The starting design is a helical minibinder of 93 residues, set against a SUKH-4 immunity protein from Streptomyces.

Starting design: SNSLNMFDLEAYAPSPEALAALIGIRELARKAPPYDPPKAKEVSEKYIEKVIEDPNIDLESVKEIIDEVAKELGLSDKADEIFEKVKELLKKH

Target: MAVENGESELIVPDGFFAYRALDAAERVSTETGRSLIRFGVIGRATSVFWDEGSGVVLSGLDSDQVTVVNASIGQFRDCVTRLADLMPFYSEDSDHEEWEAAARRVQEVICEVDAEAYREGAFWYEFRWDVSMGDAAGVVDE

Here is the predicted structure of the unmutated complex.
């Protein structure tokens, strides 16, 4: 079922990695009774959810196997926007020292916007790892 | 694209099983931080290439790929967890 409530609060611009907003947000209920709104995707299989009850942004392969992204939709938007402004993080000619330097800048942004978002197993922690692997050169696909 | 973004590569998966394998490779690569970034990239790229080039990949092949990637990344203890996760995706359509 499509959800249009909070449309301006759920608007997160394209341009960060393979993130795209859904045309219509979808309400889902988890097995534990949590009510989530699916408002975005990354690639083909990773969904981004907003937990109406707590305000937390979550991501995962489905609504029952999610990890934390940010404490609020505003912080998620800030992370995405500021990280998009740093792109490209490096080039295909860059070496692993440049990968690591970029990853540190990414971590600084994440921690400045939402200090608790950067923790083992959470989305932004794994994203910082992607950057340090050289996996983010020219990641804006346009 | 000339950059190796795991999410962008999902567009090239020729089948649901191939997509599951790509997701499995990505999840394993992400669980080894900051272990050895050049090694993680090398292993990931090798197995991504095998997946995209194999038109006949099946669920047993997905498991084998996940086991091999996990072994090369020192994550053998995560292999079963990751395989079950991607297998559940196949069941949900």
């Amino acid at each position: 079922m499509a959800v249009e409530n909070g449309e301006s609060e759920l608007i997160v611009p394209d341009g960060f990695f393979a993130y795209r907003a859904l045309d219509a947000a979808e309400r889902v209920s988890t097995e534990t009774g949590r009510s989530l709104i699916r408002f975005g995707v990354i690639g083909r299989a990773t969904s981004v959810f907003w937990d109406e009850g707590s305000g937390v942004v979550l991501s995962g392969l489905d609504s029952d196997q999610v990890t934390v992204v940010n404490a609020s939709i505003g912080q998620f938007r800030d992370c995405v926007t500021r990280l998009a402004d740093l792109m490209p993080f490096y080039s295909e000619d860059s070496d692993h020292e440049e990968w690591e330097a970029a990853a540190r800048r990414v971590q600084e942004v994440i921690c400045e916007v939402d200090a608790e978002a950067y923790r083992e197993g959470a989305f932004w922690y794994e994203f910082r790892w992607d950057v340090s692997m050289g996996d983010a050169a020219g990641v804006v696909d346009e | 694209s000339n950059s190796l973004n795991m999410f962008d590569l999902e567009a090239y998966a020729p089948s649901p099983e191939a997509l599951a394998a790509l997701i499995g490779i990505r999840e394993l690569a992400r669980k080894a931080p900051p272990y050895d970034p050049p090694k993680a990239k090398e292993v990931s790229e090798k197995y991504i290439e095998k997946v995209i080039e194999d038109p006949n990949i099946d669920l047993e092949s997905v498991k084998e790929i996940i086991d091999e990637v996990a072994k090369e990344l020192g994550l053998s203890d995560k292999a079963d967890e990751i395989f079950e996760k991607v297998k559940e995706l196949l069941k949900k359509h």

Every structure and binding outcome here is a prediction drawn from a modelled interface, not a measurement.

On the binder's first helix, Phe7 rests against target Phe17 and Ile42, while Glu10 hydrogen-bonds to the backbone of target Arg44 and Ala45. Arg30, on the second helix, forms salt bridges with target Glu126 and Asp130. The binder's Pro34, Pro37 and Pro38, around the start of the third helix, cover target Trp129, Met133 and His96. The fifth helix lies against target Leu61 and Asp62.

## Round 1: positions 7 and 88

When Phe7Tyr and Glu88Lys are introduced into the starting design, predicted binding improves. Tyr7 keeps the aromatic packing against target Phe17 and Ile42 and also reaches Gly43. On the fifth helix, where Glu88 has no lasting partner, Lys88 meets target Gln65, and its positive charge may suit that acidic loop. This round cannot divide the credit, and both edits enter the incumbent, the best design so far.

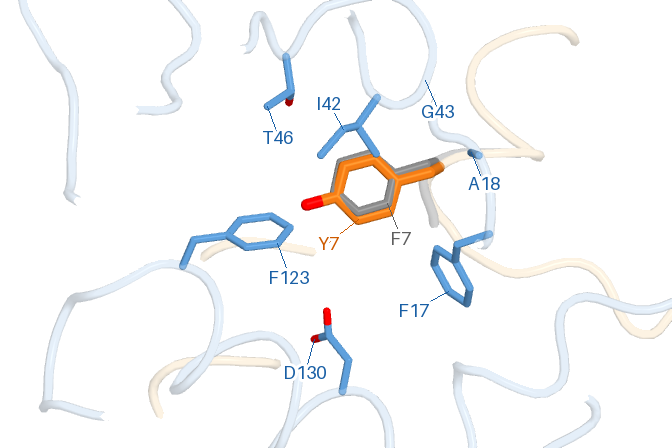
Phe7Tyr, with the old side chain gray, the new one orange, and target residues including Phe17, Ile42 and Gly43 blue. In every panel, a dashed line is a polar contact in that particular model; some don't hold up in repeat predictions, and the text doesn't count them.

## Round 2: position 89

Modelling Leu89Phe suggests much better binding. Leucine at this fifth-helix position touches only target Leu61, whereas phenylalanine spans Leu61 and Ala45. Binder Ala13 and Leu19 also gain contacts with target Arg44. The broader ring probably fills out a hydrophobic patch and helps seat the neighbouring target loop. Phe89 is carried forward.

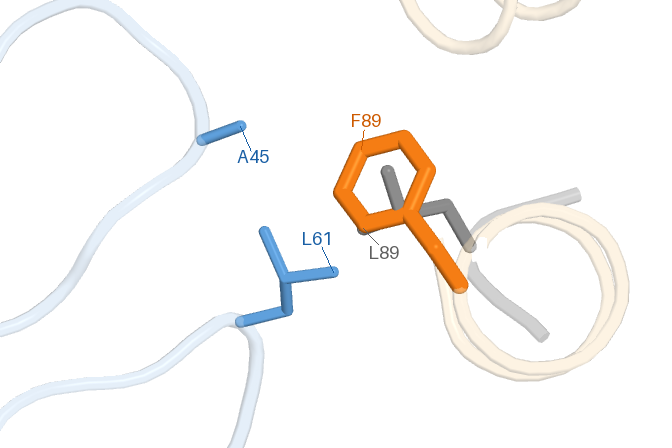
Leu89Phe beside target Ala45 and Leu61.

## Round 3: position 7

Predicted affinity after Tyr7Leu is greatly reduced. Leucine loses the packing against target Phe17 and Ile42, only grazes Gly43, and the binder shifts. Hydrophobicity alone seems insufficient at a site that suits the reach and flat face of a ring. The incumbent keeps Tyr7.

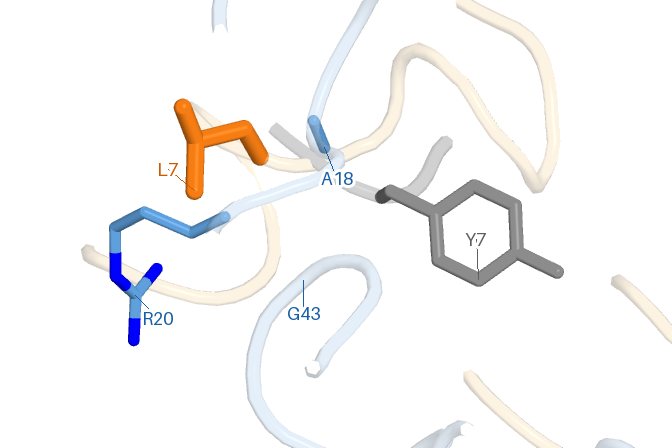
Tyr7Leu with target Ala18, Arg20 and Gly43.

## Round 4: positions 40, 45 and 88

Following Ala40Val, Glu45Tyr and Lys88Leu, the binder is expected to bind more tightly. On the third helix, Val40 presents a larger nonpolar group to target Met133. Tyr45 replaces an unengaged glutamate and both packs against and hydrogen-bonds to target Asp135, plausibly a better match than another acid. Leu88 largely gives up target Gln65, so that contact appears dispensable. Elsewhere, binder Asn2 gains a backbone hydrogen bond with target Val139. All three edits join the incumbent, their separate effects unresolved.

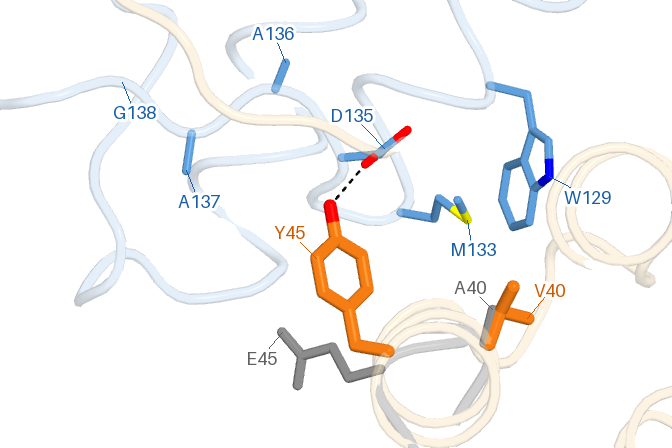
Ala40Val and Glu45Tyr near target Trp129, Met133 and Asp135.

## Round 5: positions 5, 30 and 89

The variant with Asn5Gln, Arg30Gln and Phe89Arg is predicted to bind far less tightly than the incumbent. Gln30 hydrogen-bonds to target Glu126 but cannot form salt bridges, and Arg89 abandons target Ala45 and Leu61. In the shifted pose, Gln5 in the N-terminal loop also leaves target Phe17. Removing charge from an acidic site and adding it at a nonpolar one could both be costly.

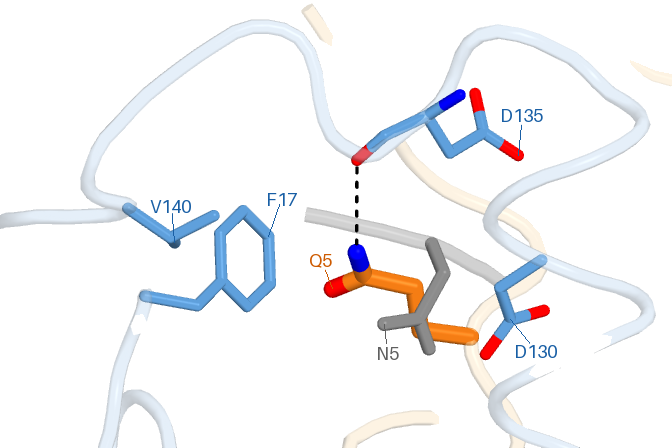
Asn5Gln with target Phe17, Asp130 and Asp135.

## Round 6: positions 19, 34 and 92

With Leu19Trp, Pro34Leu and Lys92Arg, the complex is predicted to form much less readily. The binder moves, and its second-helix residue 19 exchanges target Arg44 for Leu61. Leu34 loses the proline's contact with target Trp129. Arg92, though still positive, meets target Gln65 instead of pairing with Asp62. Added bulk or a loosened loop may be responsible, and the incumbent stands.

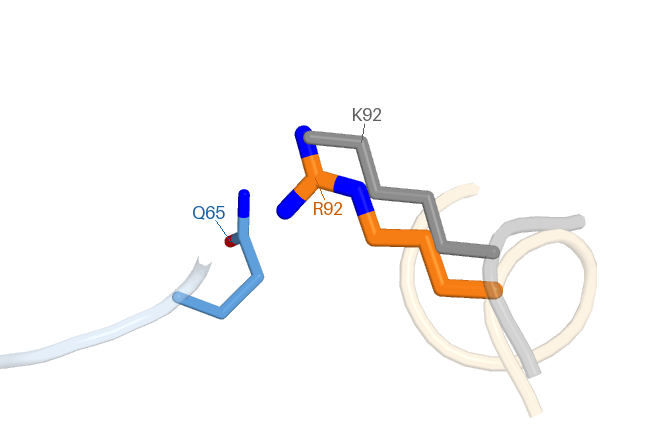
Lys92Arg beside target Gln65.

## Round 7: positions 2 and 41

When Asn2Tyr and Lys41Arg are introduced, predicted binding declines steeply. In the incumbent, Asn2 pairs backbone to backbone with target Val139, while Lys41 lies against target Trp99 and hydrogen-bonds to the Gly134 backbone. Larger side chains might disturb either arrangement, but the variant cannot be placed reliably, so its contacts offer no explanation.

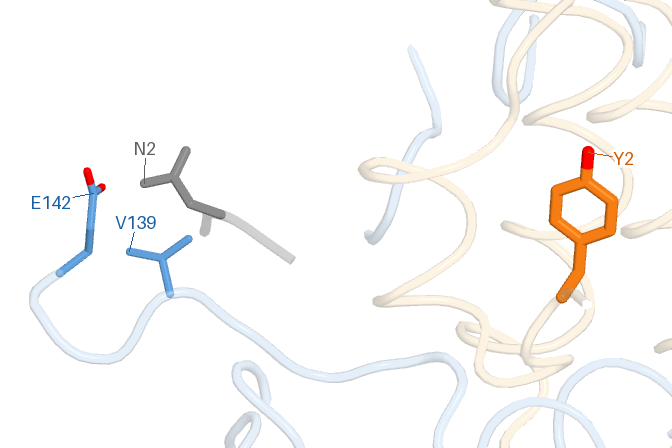
Asn2Tyr near target Val139 and Glu142.

## Round 8: positions 3, 10 and 19

Modelling Ser3Gly, Glu10Lys and Leu19Lys suggests far poorer binding, with no dependable pose. The incumbent's Glu10 can accept hydrogen bonds from the backbone of target Arg44 and Ala45, which a lysine side chain cannot. Its Leu19 also rests on that arginine, so both new lysines would bring like charge near it. Gly3 may additionally loosen a loop position that only brushes the target.

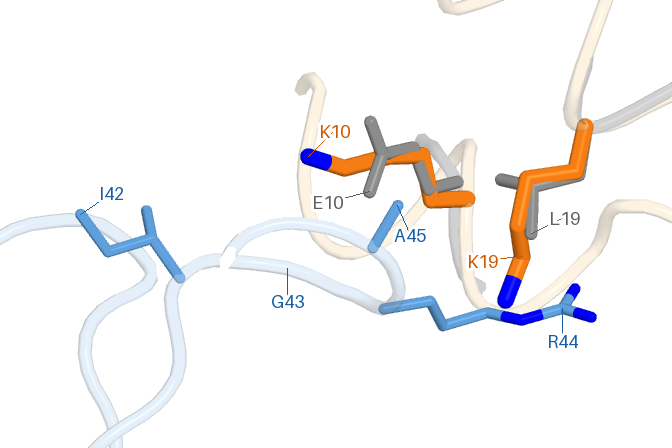
Glu10Lys and Leu19Lys by the target stretch from Ile42 to Ala45.

## Round 9: positions 34 and 37

Predicted affinity after Pro34Phe and Pro37Met is sharply reduced. Both prolines lie against target Trp129 in the incumbent, and Pro37 also touches target Trp99 and Met133. Proline rings fit well on aromatic faces and restrain the backbone. Larger hydrophobic residues may sacrifice both benefits, although the variant's placement is too uncertain to show this.

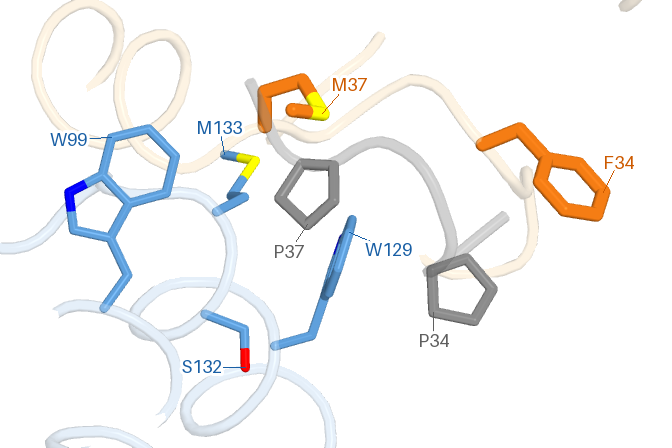
Pro34Phe and Pro37Met with target Trp99, Trp129 and Met133.

## Round 10: positions 23, 37 and 85

Following Ile23Leu, Pro37Ser and Lys85Gln, the binder is expected to bind much less tightly. Leu23, on the second helix, keeps target Ala45 but loses Leu61, which binder residue 85 on the fifth helix also releases. Ser37 retains only a faint touch on target Trp129. Packing thins in separate regions, and any of these losses could contribute.

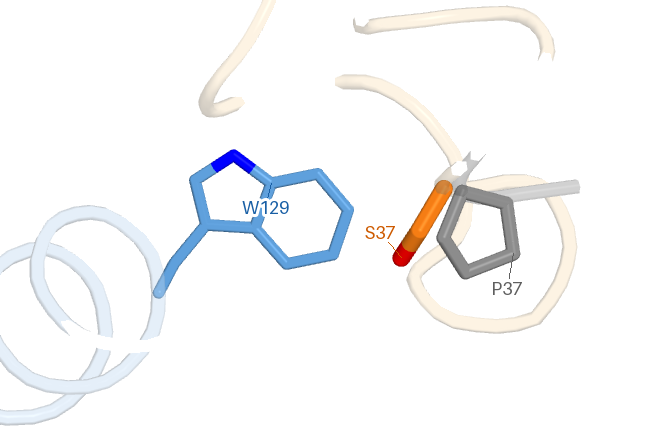
Pro37Ser beside target Trp129.

## Round 11: positions 6 and 13

The variant with Met6Leu and Ala13Gly is predicted to bind far more weakly than the incumbent. Met6, on the first helix, lies against target Met133 and Asp135, whereas Leu6 finds no stable partner. Gly13 loses alanine's backbone hydrogen bond to target Arg44, and the binder is displaced. Leucine's branching may fit poorly, or glycine may make its loop too mobile.

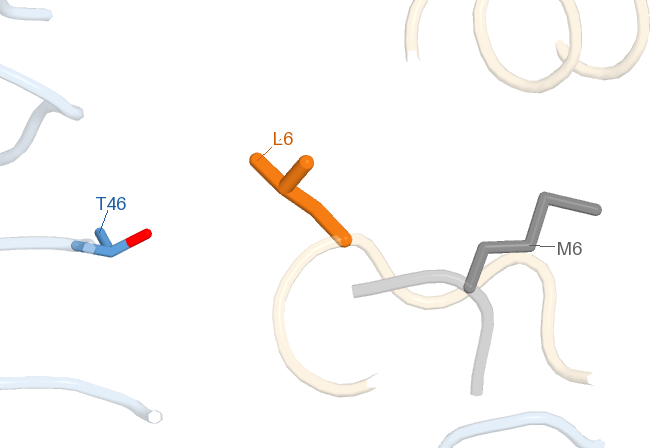
Met6Leu with target Thr46.

## Round 12: positions 10 and 38

With Glu10Trp and Pro38Tyr, the complex is expected to form far less readily. Tyr38 preserves the packing against target His96 and Trp99 and adds a hydrogen bond to the His96 backbone. Trp10, however, gives up the bonds to target Arg44 and Ala45 and settles on Leu61 as the binder moves. Losing the glutamate is the likelier cause, though it is not isolated.

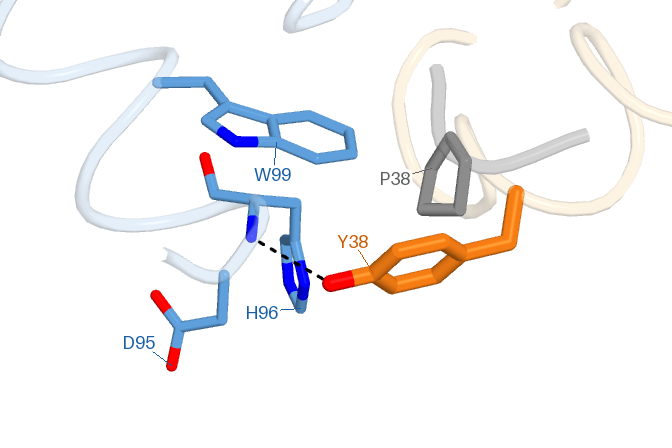
Pro38Tyr near target Asp95, His96 and Trp99.

## Round 13: position 7

When Tyr7Phe is introduced into the incumbent, predicted binding declines greatly. The ring leaves target Phe17, Ile42 and Gly43 for Phe123 and Phe127, and the binder's N-terminal loop loses its backbone pairing. This reversal isolates the hydroxyl, which may favor the incumbent's pose by making a more hydrophobic site less attractive. No specific hydrogen bond accounts for the effect, and phenylalanine does occupy the original site in the starting design, so context seems to matter.

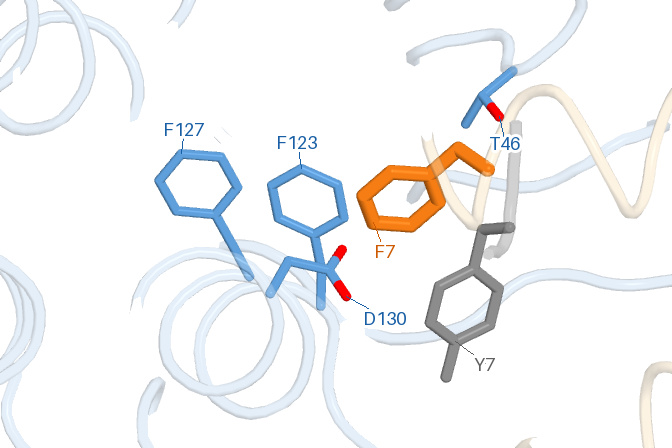
Tyr7Phe with target Thr46, Phe123 and Phe127.

## Round 14: positions 3, 30 and 32

Modelling Ser3Leu, Arg30Ile and Ala32Ser suggests much poorer binding. Ile30 still touches target Glu126 and Trp129, but the salt bridges disappear and the pose changes. Binder loop residues 3 and 32 lose only glancing contacts. Packing at position 30 therefore seems a poor substitute for charge, although the loop edits may share the cost.

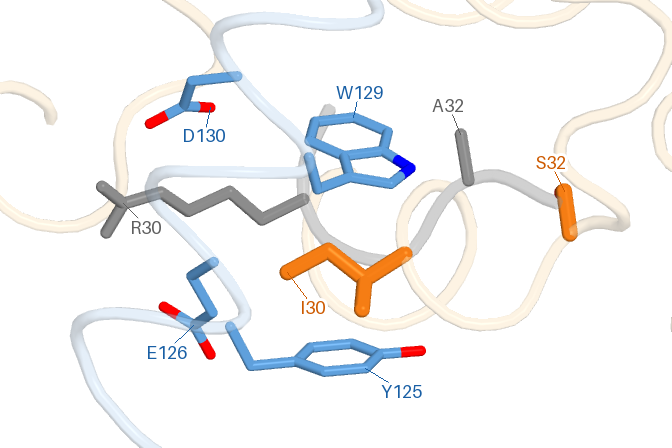
Arg30Ile and Ala32Ser near target Glu126, Trp129 and Asp130.

## Round 15: positions 3, 26 and 29

Predicted affinity after Ser3Asn, Arg26Met and Ala29Ser is greatly reduced. Ser3 and Arg26 are marginal to the incumbent's interface, but Ala29 sits against target Met133 and hydrogen-bonds through its backbone to Trp129. A polar serine may suit that spot poorly, but no trustworthy pose emerges and the cause stays open.

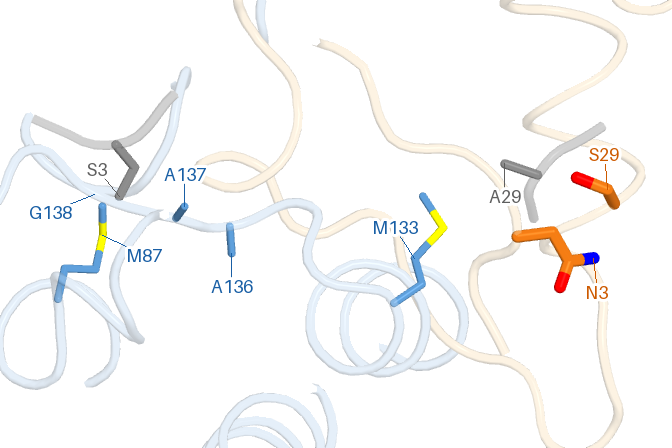
Ser3Asn and Ala29Ser with target Met87, Met133 and Ala137.

## Round 16: positions 4, 30 and 38

Following Leu4Phe, Arg30Ile and Pro38Leu, the binder is expected to bind far less tightly, and its position is unresolved. Isoleucine again removes the charge that pairs with target Glu126 and Asp130. The other edits may disturb Leu4's backbone pairing with target Ala137 and Pro38's fit against target His96 and Trp99.

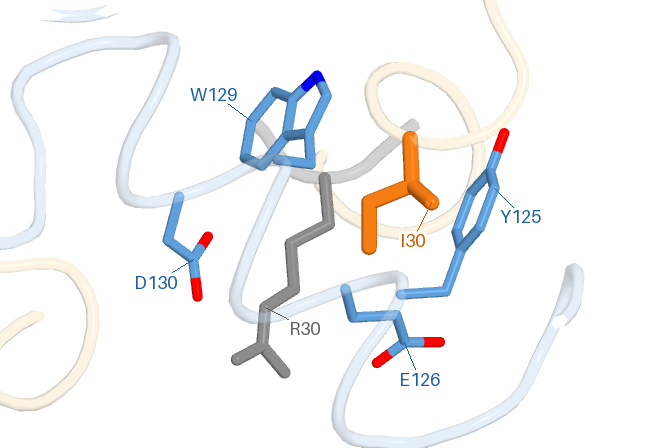
Arg30Ile beside target Glu126, Trp129 and Asp130.

## Round 17: positions 10 and 19

The variant with Glu10Lys and Leu19Ala is predicted to bind much more weakly than the incumbent. No reliable arrangement is found, but both original residues engage target Arg44. Lysine reverses the charge beside it, and alanine is probably too short to replace leucine's packing. Neither edit is kept.

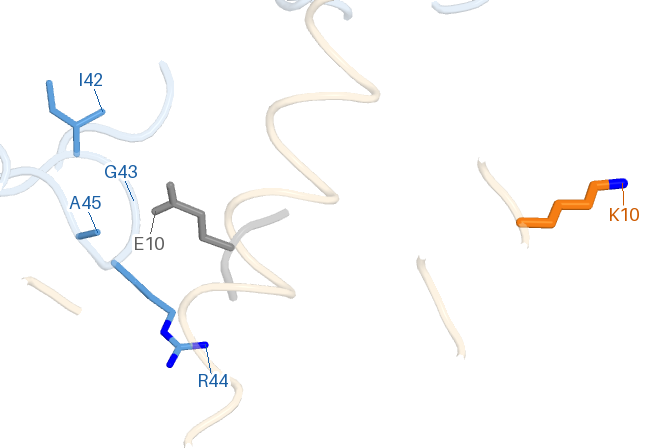
Glu10Lys near target Gly43, Arg44 and Ala45.

## What the target favors

The best design overall is the incumbent from round 4: SNSLNMYDLEAYAPSPEALAALIGIRELARKAPPYDPPKVKEVSYKYIEKVIEDPNIDLESVKEIIDEVAKELGLSDKADEIFEKVKLFLKKH

It differs from the start by Phe7Tyr, Ala40Val, Glu45Tyr, Glu88Leu and Leu89Phe. Its predicted binding is far better, and its interface is modelled with confidence.

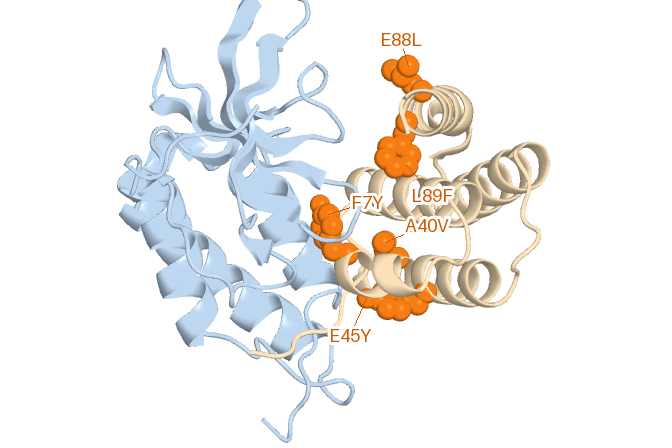
The final complex, with the target pale blue, the binder pale orange and side chains that differ from the start as orange spheres.

The clearest predictions, from single edits, favor aromatic residues at two binder positions: tyrosine at 7, against target Phe17, Ile42 and Gly43, and phenylalanine at 89, across target Ala45 and Leu61.

Grouped edits give more tentative guidance. They favor Glu10 and Leu19 around target Arg44, Arg30 opposite target Glu126 and Asp130, and compact prolines at 34 and 37 against the target's tryptophans. Val40 on target Met133 and Tyr45 on target Asp135 belong to a favorable combination, while Met6 and Ile23 supply nonpolar packing that appears worth keeping.

The predictions disfavor leucine or phenylalanine at position 7, along with combinations that put positive charge beside target Arg44, neutralize binder position 30 or replace the interface prolines. Many weaker variants also lose the backbone pairing of binder Asn2 and Leu4 with target Val139 and Ala137, even when edited far away. The predictions thus favor new contacts that build on the existing pose over those gained by displacing it.